# Side-chain replacements in a nanobody against a DUF5615 protein

A valine on a strand of the target, a DUF5615 domain-containing protein from Planctomycetota, met the starting nanobody through both backbone hydrogen bonding and nonpolar packing. All structures here were computer models, and every effect on binding was predicted from them rather than measured.

Target sequence: MRFIVDQPVSRKIARILRDAGHDAVHAAELGLATAADEGILDHASRDDRIIITQDADFGTLLAFSNRQYPSVILFRMTNGDPLVQGEILMSILDTVRPSLDAGAIVVIGDRMVRLRRLPIRKPRK

Starting nanobody: QVQLQESGGGLVQAGGSLRLSCAASGTILGIYSTGWYRQAPGKERELVAGITPNGITIYADSVKGRFTISRDNAKNTVYLQMNSLKPEDTAVYYCAVRVYRYGGGIRLRDYWGQGTQVTVSS

Predicted structure:
Amino acid sequence: MRFIVDQPVSRKIARILRDAGHDAVHAAELGLATAADEGILDHASRDDRIIITQDADFGTLLAFSNRQYPSVILFRMTNGDPLVQGEILMSILDTVRPSLDAGAIVVIGDRMVRLRRLPIRKPRK
Amino acid sequence: QVQLQESGGGLVQAGGSLRLSCAASGTILGIYSTGWYRQAPGKERELVAGITPNGITIYADSVKGRFTISRDNAKNTVYLQMNSLKPEDTAVYYCAVRVYRYGGGIRLRDYWGQGTQVTVSS
């Protein structure tokens, strides 16, 4: 799978993903360390990358943009240890992969992982 | 040989509850991620809930707060407790085990049950 790790997330997450055989880059490696969230969205969409972030505002931007892609993994954990974050991410990745491929937000919280299909603003039935 | 058998489906009125069971043989559910999926007519099969070997639970937002996945390792069985059922929950529900190898180039293999029908009437 292909990923871009947003600046606030540890570079160790990109390394863990690469060691597992994935194509993962950190935003700093692409000169995007100071890019606006919309710039990271556009890069990820153009380069077919899943965004990994800790910024809840990123999820809000996707909700209002009505986009199906890129998919996003959002860490919302009180424990910020990148080794713990990486272990949890690796444990769920195969389960959520079909949803990530189809367009989804995966939220890794303290009590559960939540999955929401994109685009978020689908009409209610 | 891995076999999964779902049970507990049926017809229920909106607002009602059902408990689905997935009993496994030929594998140990506590070693692999197990999930419940559903497919309504004309729709794609979707993940409803999952549980990892270390107990991490995954829920689709459409069922958040209404459905609970659990595992009983002694019975080698995974459950889906479905509360506050809605007509849009009507589907065939499948249990699946995703056999995977972390960090490898080894292909994943999915094992599926035959499915159990859940019908929620208004």
């Amino acid at each position: 799978m292909r990923f871009i790790v947003d600046q606030p997330v540890s570079r160790k997450i990109a390394r863990i993903l690469r060691d597992a055989g994935h194509d993962a880059v950190h935003a700093a490696e692409l000169g995007l360390a100071t890019a606006a969230d919309e710039g990271i969205l556009d890069h990820a969409s153009r380069d077919d990358r899943i965004i990994i972030t800790q910024d809840a505002d990123f999820g809000t931007l996707l909700a209002f943009s009505n986009r199906q892609y890129p998919s996003v993994i959002l860490f919302r954990m009180t424990n910020g240890d990148p080794l713990v974050q990486g272990e949890i991410l690796m444990s769920i990745l195969d389960t959520v992969r079909p949803s990530l491929d189809a367009g989804a937000i995966v939220v890794i919280g303290d009590r559960m992982v939540r999955l929401r299909r994109l685009p978020i603003r689908k009409p209610r039935k | 040989q891995v076999q999964l058998q779902e049970s507990g489906g049926g017809l229920v009125q909106a607002g009602g509850s059902l408990r689905l069971s997935c009993a496994a043989s030929g594998t140990i559910l506590g070693i692999y991620s197990t999930g419940w999926y559903r497919q309504a007519p004309g729709k794609e099969r979707e993940l409803v809930a999952g549980i990892t070997p270390n107990g991490i639970t995954i829920y689709a937002d459409s069922v958040k707060g209404r459905f609970t996945i659990s595992r009983d390792n002694a019975k080698n069985t995974v459950y889906l407790q479905m509360n506050s059922l809605k007509p849009e929950d009507t589907a065939v529900y499948y249990c699946a085990v995703r056999v995977y190898r972390y960090g490898g180039g080894i292909r994943l293999r999915d094992y599926w049950g035959q499915g159990t029908q859940v019908t929620v009437s208004s």

Residues are numbered sequentially along each chain, not by an antibody scheme. The valine was target V113, which together with L115 paired with the backbone of binder T57, Y59 and D61. Binder I56 and I58, in CDR2, covered a neighboring helical surface formed by target I88, I92, T95 and V96, while L108 in CDR3 leaned on target D94. Each design was made from the parent sequence, meaning the best one found up to that point.

Design 1. Applied to the starting binder, T52P, I58R and L108I were predicted to be detrimental to binding. Binder I58 had nestled among target I92, T95, V96 and V113, with T52 grazing target S91 and I92. The variant could not be placed reliably. A charged arginine probably suited that largely nonpolar patch poorly, although proline may also have distorted CDR2. The parent sequence was kept.

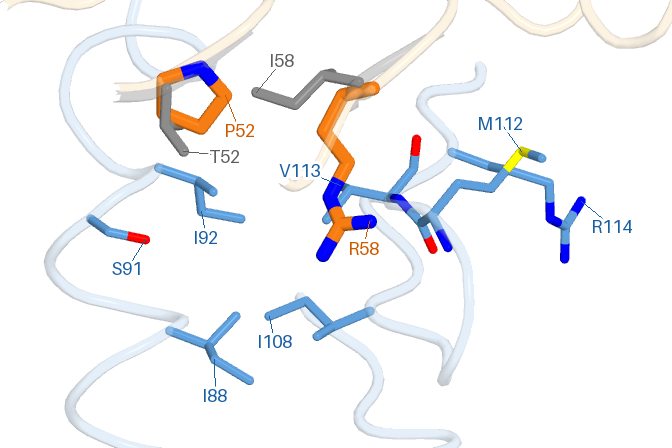
Binder I58R and T52P laid onto the parent's pose, with old side chains in gray, new ones in orange and target residues, including I88, S91, I92 and V113, in blue. Dashes in these pictures mark polar contacts in a single prediction; the discussion ignores those that don't recur across predictions.

Design 2. S33H, N54V and Y102I appeared to impair predicted binding severely and were discarded. Binder S33 had only brushed target S91 and T95, N54 had brushed S91, and Y102 had no stable partner. No dependable pose emerged, and such light contacts did not explain so large a loss.

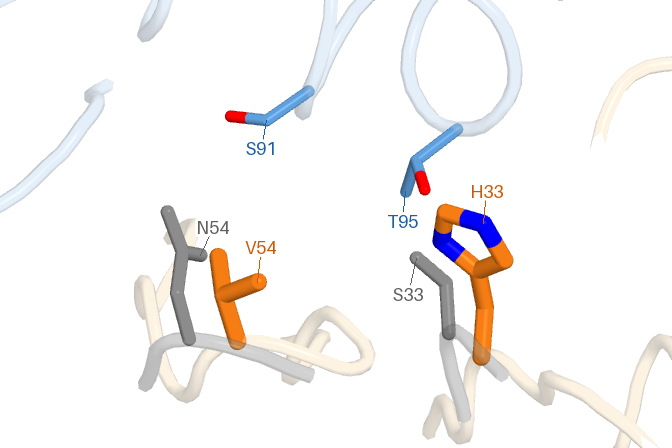
Binder S33H and N54V beside target S91 and T95.

Design 3. Our calculations indicated that I58L with G103P strongly disfavored complex formation, so neither was kept. The binding arrangement became uncertain. Leucine is about as hydrophobic as isoleucine but branches farther from the backbone, so it may have fitted less well between target I92 and V113. Binder G103 had no lasting contact, but proline there could have restricted the shape of CDR3.

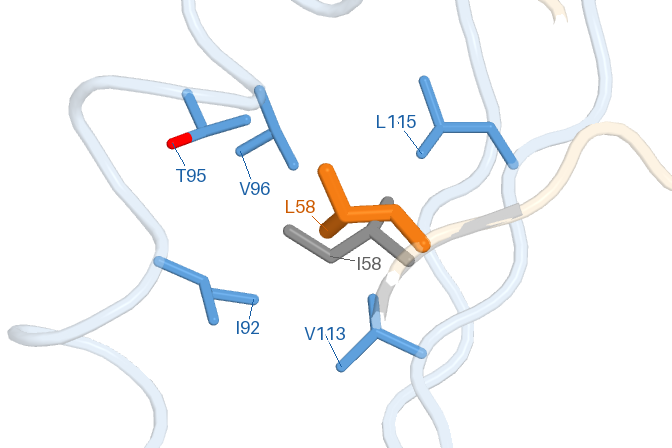
Binder I58L among target I92, T95, V96, V113 and L115.

Design 4. For I56N, I58P and G103N, the predicted consequence was much worse binding, and the parent sequence stood. Both isoleucines that had covered the target's helical surface were gone, and the model found no convincing placement. Asparagine is a polar partner for target I88 and I92, and proline tends to disrupt strands, so either could have undermined CDR2.

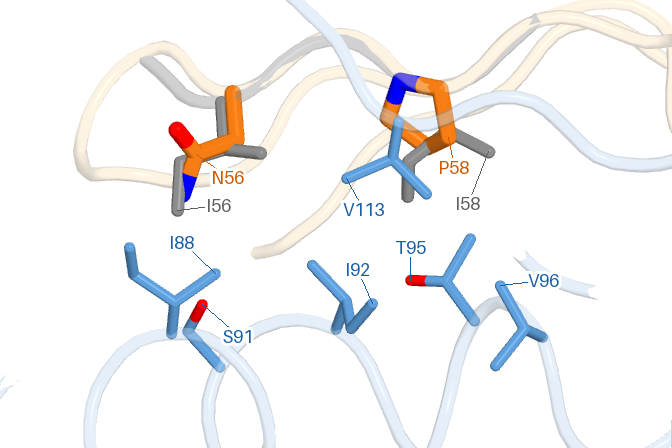
Binder I58P and I56N laid onto the parent's pose, near target I88, I92, T95, V96 and V113.

Design 5. Modelled engagement of the target by the S33D and R98Y variant waned sharply, and it was set aside. Binder S33 had lain at the edge of target S91 and T95, and R98 at the edge of target D94, T95 and P98. Adding an acid while removing a base near D94 may have caused repulsion, but there was no trustworthy pose to check this against.

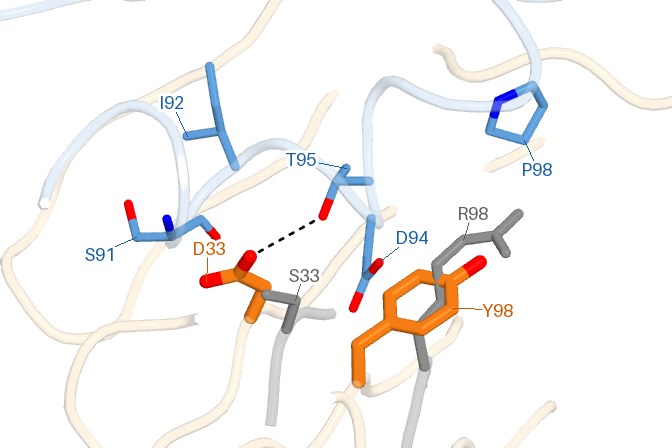
Binder R98Y and S33D with target S91, D94, T95 and P98.

Design 6. Applied together, Y59F and Y100L were predicted to be roughly neutral for binding and were not adopted. Binder F59 no longer rested on target M112 but kept the hydrogen bonds to V113 and L115, which use only main-chain atoms. Binder L100 lost a faint contact with target D94, while framework L47 gained one with target T95. Neither tyrosine hydroxyl seemed essential in this parent.

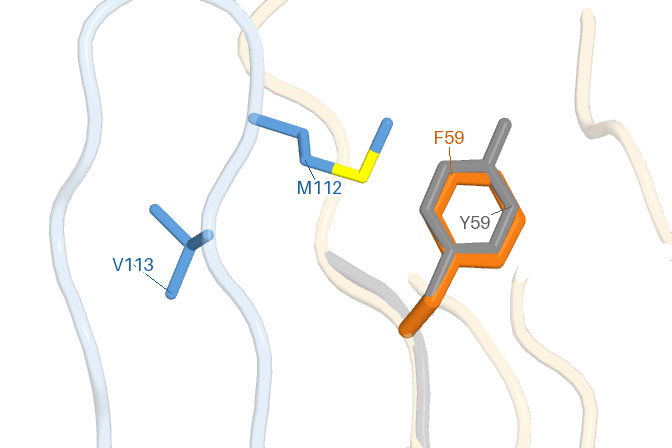
Binder Y59F next to target M112 and V113.

Design 7. S33L, I58L, Y59F and G103P appeared to weaken computed binding greatly, leaving the parent sequence unchanged. No reliable complex showed what became of the packing and strand pairing around target V113. The set included the pair from design 3, which could have accounted for the loss, whereas Y59F had been tolerated in design 6.

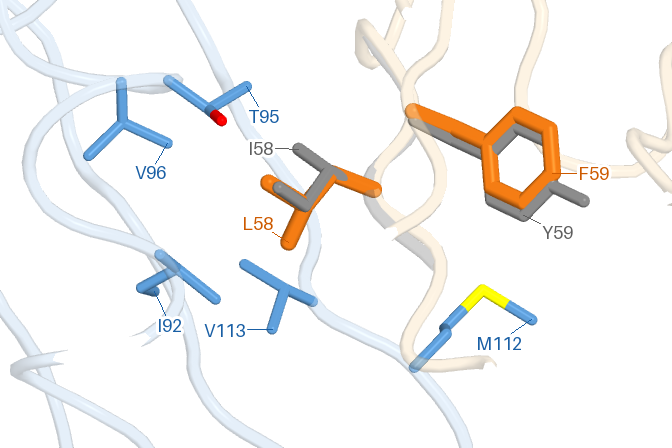
Binder I58L and Y59F laid onto the parent's pose, with target I92, T95, V96, M112 and V113.

Design 8. The calculations indicated that N54V, Y100G and L108V were about neutral toward complex formation, and none was carried forward. Binder position 54 lost its light touch on target S91, and positions 100 and 108 let go of target D94. These contacts apparently contributed little at this stage. The tolerance of N54V also pointed suspicion in design 2 toward the other replacements.

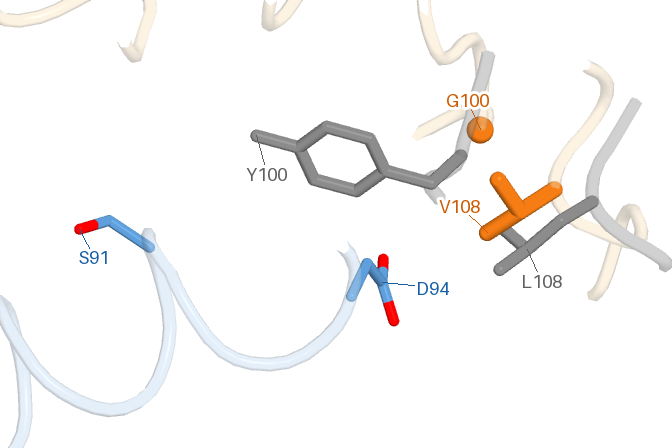
Binder Y100G and L108V near target S91 and D94.

Design 9. For T57G and G104R, the predicted consequence was improved binding, and this design became the parent sequence. Binder G57 preserved the backbone bond to target V113. Where G104 had no regular partner, R104 lightly reached target A20, H22, D94 and R97, and the backbones of binder G103 and G105 formed hydrogen bonds to target H22 and D94, respectively. A better seated CDR3 was a plausible cause, though the replacements were not tested separately.

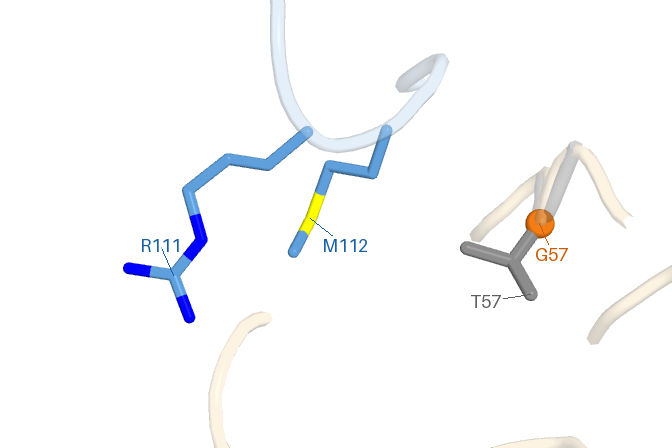
Binder T57G beside target R111 and M112.

Design 10. Predicted engagement by the T52L, R98L and Y100N variant waned, so the parent sequence was retained. Binder L52 kept threonine's contact with target I92 and added S91. Binder L98 settled on target T95 instead of skimming P98, and N100 lay against target D94 as the tyrosine had in this parent. The contacts did not explain the decline, a reminder that added packing need not help.

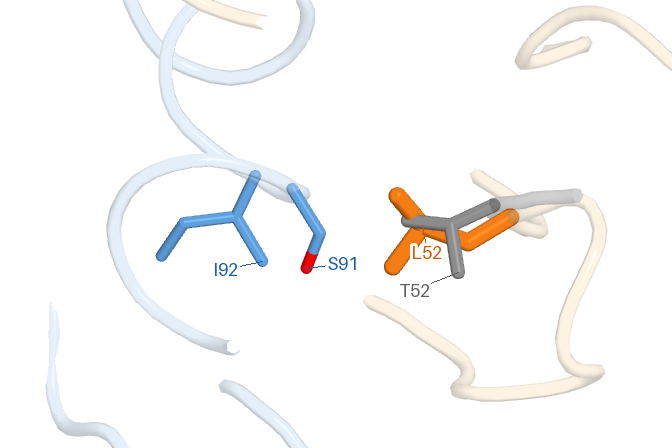
Binder T52L with target S91 and I92.

Design 11. Applied to the parent sequence, T52V, G57M, Y59I and R109T were predicted to benefit binding, and all were carried forward. Binder V52 offered target I92 a nonpolar side chain of threonine's shape. Binder M57 and I59 maintained the strand pairing, with I59 touching target R114 as well as M112, while position 109 stayed out of contact. The pose shifted: binder N54 gained a hydrogen bond to target S91, the G103 and G105 bonds disappeared, and Y102 left target M90. A better CDR2 fit may have outweighed those CDR3 losses.

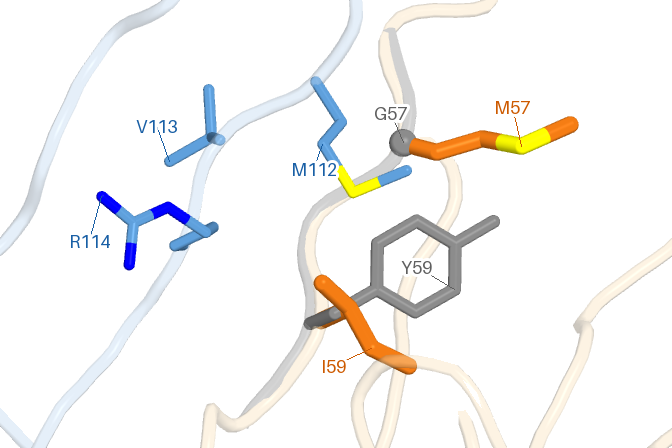
Binder Y59I and G57M along target M112, V113 and R114.

Design 12. L29N, S33F and R107P appeared to improve modelled binding, giving a new parent sequence. In CDR1, F33 pressed against target T95, which serine had scarcely reached, and position 29 remained without a partner. Binder P107 made a glancing contact with target D94, I58 extended its packing to target L115, and I59 released target R114. The aromatic ring may have filled space beside T95, and proline may have steadied CDR3, but their shares could not be separated.

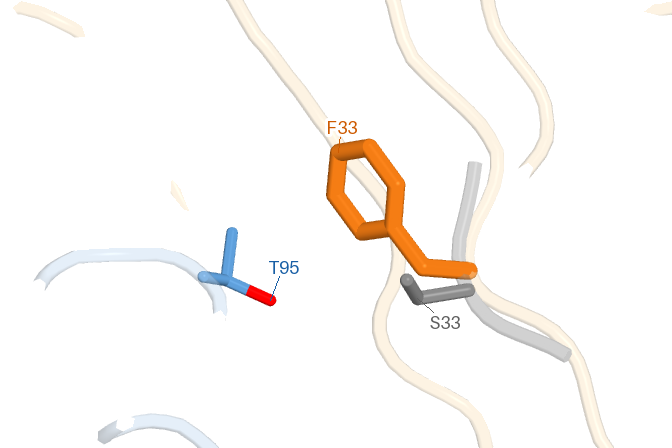
Binder S33F beside target T95.

Design 13. Our calculations indicated that M57F, Y100F and P107N heavily disfavored complex formation, and they were dropped. Binder F57 added a backbone bond to target R111 and contact with M112. However, binder Y100 had by now been hydrogen bonded to target D94, and F100, lacking the hydroxyl, lost touch with it, as did N107. The salt bridge that binder R98 had formed with D94 also broke, and V52 and I58 came away from target I92 and V96, respectively. Gains along the strand apparently could not offset losses on the helical side.

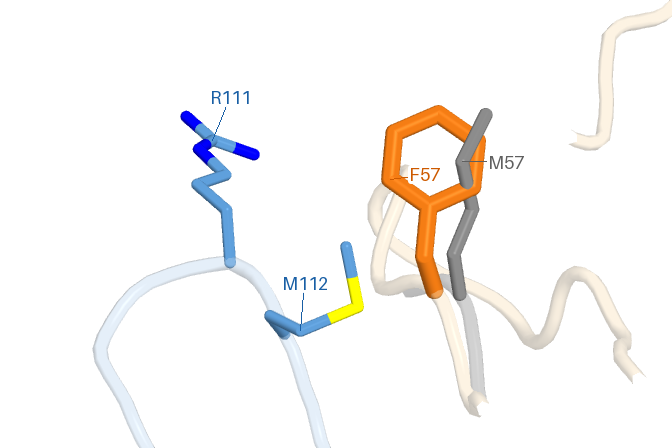
Binder M57F with target R111 and M112.

Design 14. For V52Q, R98N and Y100V, the computed consequence was worse binding, and the parent sequence stayed. Binder Q52 exchanged packing on target I92 for a hydrogen bond to the S91 backbone, while binder N54 lost its own bond to S91. Uncharged N98 could not keep the salt bridge to target D94, and V100 no longer reached that residue. Leaving the aspartate without these partners probably contributed.

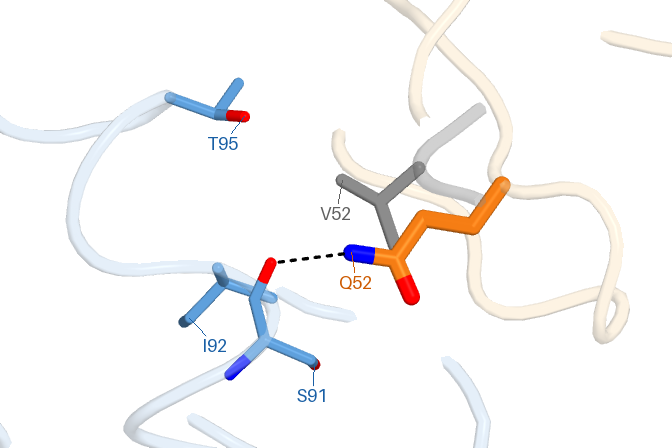
Binder V52Q near target S91, I92 and T95.

Design 15. Predicted engagement by the V52A, I58L and P107T variant weakened, and it was not retained. The nanobody adopted a different pose, with L58 against target I16, L83 and E87 instead of the patch around I92. Binder A52 merely skimmed target S91, and T107 lay by target R111 and M112 rather than D94. Shrinking one hydrophobic side chain and reshaping another may have removed the fit that specified the original site.

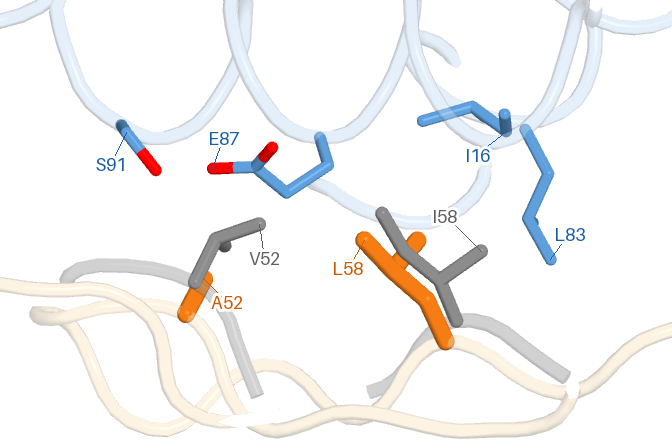
Binder I58L and V52A, with the parent laid onto the new pose, near target I16, L83, E87 and S91.

Design 16. Applied as a set, N54R, I58L, Y100L and P107W were predicted to be highly detrimental to binding and were rejected. The pose again differed, taking binder L58 to target I16 and E87. Binder R54 formed a salt bridge with target D94 in place of the bond to S91, while L100 and W107 moved from D94 to target I92 and M112, respectively. These chemically reasonable pairings seemed a poor substitute for the original arrangement.

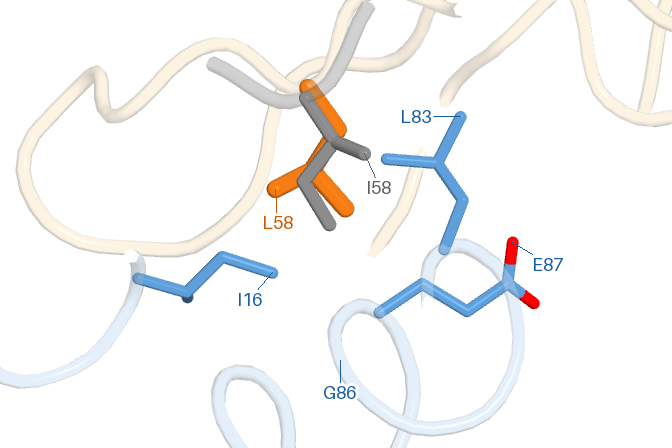
Binder I58L, with the parent laid onto the new pose, near target I16, L83, G86 and E87.

Design 17. I56V, I59L, Y100T and G105N appeared to impair predicted binding greatly, so the parent sequence held. Binder L59 reproduced the isoleucine's contacts, M57 gained contacts with target R111 and M112, and position 105 remained free. The shorter V56 only grazed target I88 and its neighbors, and T100 lost the tyrosine's hydrogen bond and packing with target D94. Insufficient reach at positions 56 and 100 was the likeliest explanation.

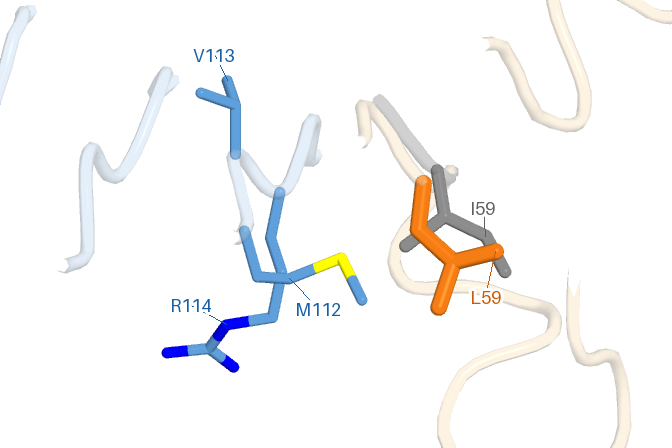
Binder I59L along target M112, V113 and R114.

Design 18. The calculations indicated that I56Y with I58R strongly disfavored complex formation, and neither was kept. The isoleucines had covered target I88 and the patch of I92, T95, V96, V113 and L115, and without them no credible pose was found. As in design 1, burying arginine was probably costly, and tyrosine may have been too bulky beside I88.

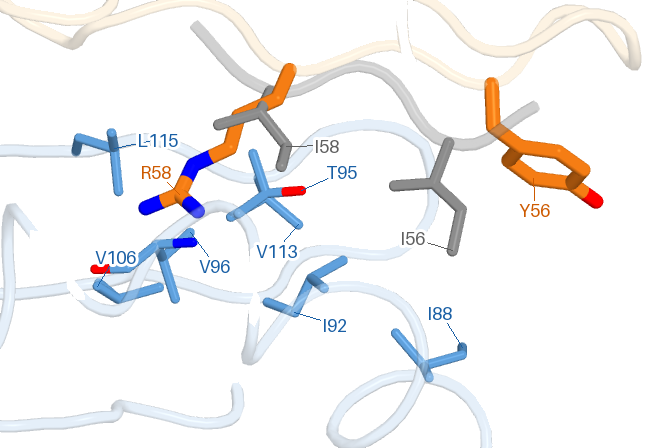
Binder I58R and I56Y laid onto the parent's pose, with target I88, I92, T95, V96, V113 and L115.

The best sequence overall was design 12, which had a confidently modelled interface and was predicted to bind far better than the starting nanobody. Relative to the start, it carried L29N, S33F, T52V, T57M, Y59I, G104R, R107P and R109T.

Final nanobody: QVQLQESGGGLVQAGGSLRLSCAASGTINGIYFTGWYRQAPGKERELVAGIVPNGIMIIADSVKGRFTISRDNAKNTVYLQMNSLKPEDTAVYYCAVRVYRYGRGIPLTDYWGQGTQVTVSS

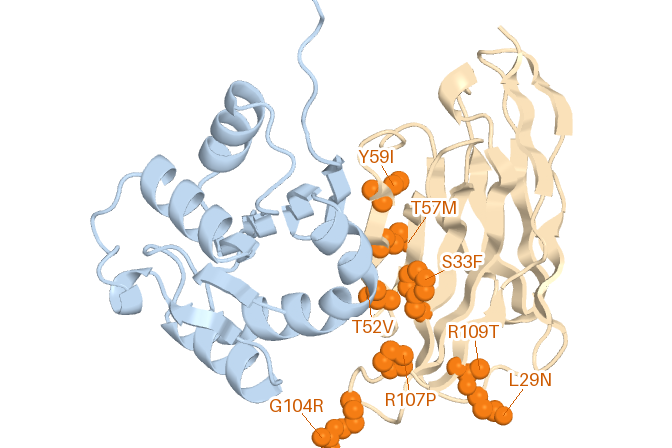
The whole final complex, with the target in pale blue, the binder in pale orange and side chains that differ from the start as orange spheres.

The predictions favored a binder that paired its backbone at positions 57, 59 and 61 with target V113 and L115, an arrangement that survived several side chains at 57 and 59. Binder D61 added a salt bridge to target R114. Beside this strand, they favored β-branched hydrophobic residues: I58 in the central patch, I56 on target I88 and V52 on target I92. Every design that replaced I56 or I58 fared worse, even with valine or leucine, although neither position was changed alone.

Around that core, the favored binder laid F33 on target T95, hydrogen bonded N54 to target S91, and met target D94 with the positive charge of R98 and a hydrogen bond from Y100. That tyrosine was dispensable early, but every design that removed it after it had settled against D94 lost ground. The predictions argued against charge, proline or altered branching at position 58, against stripping D94 of its partners, and against trading contacts on the helical surface for more along the strand.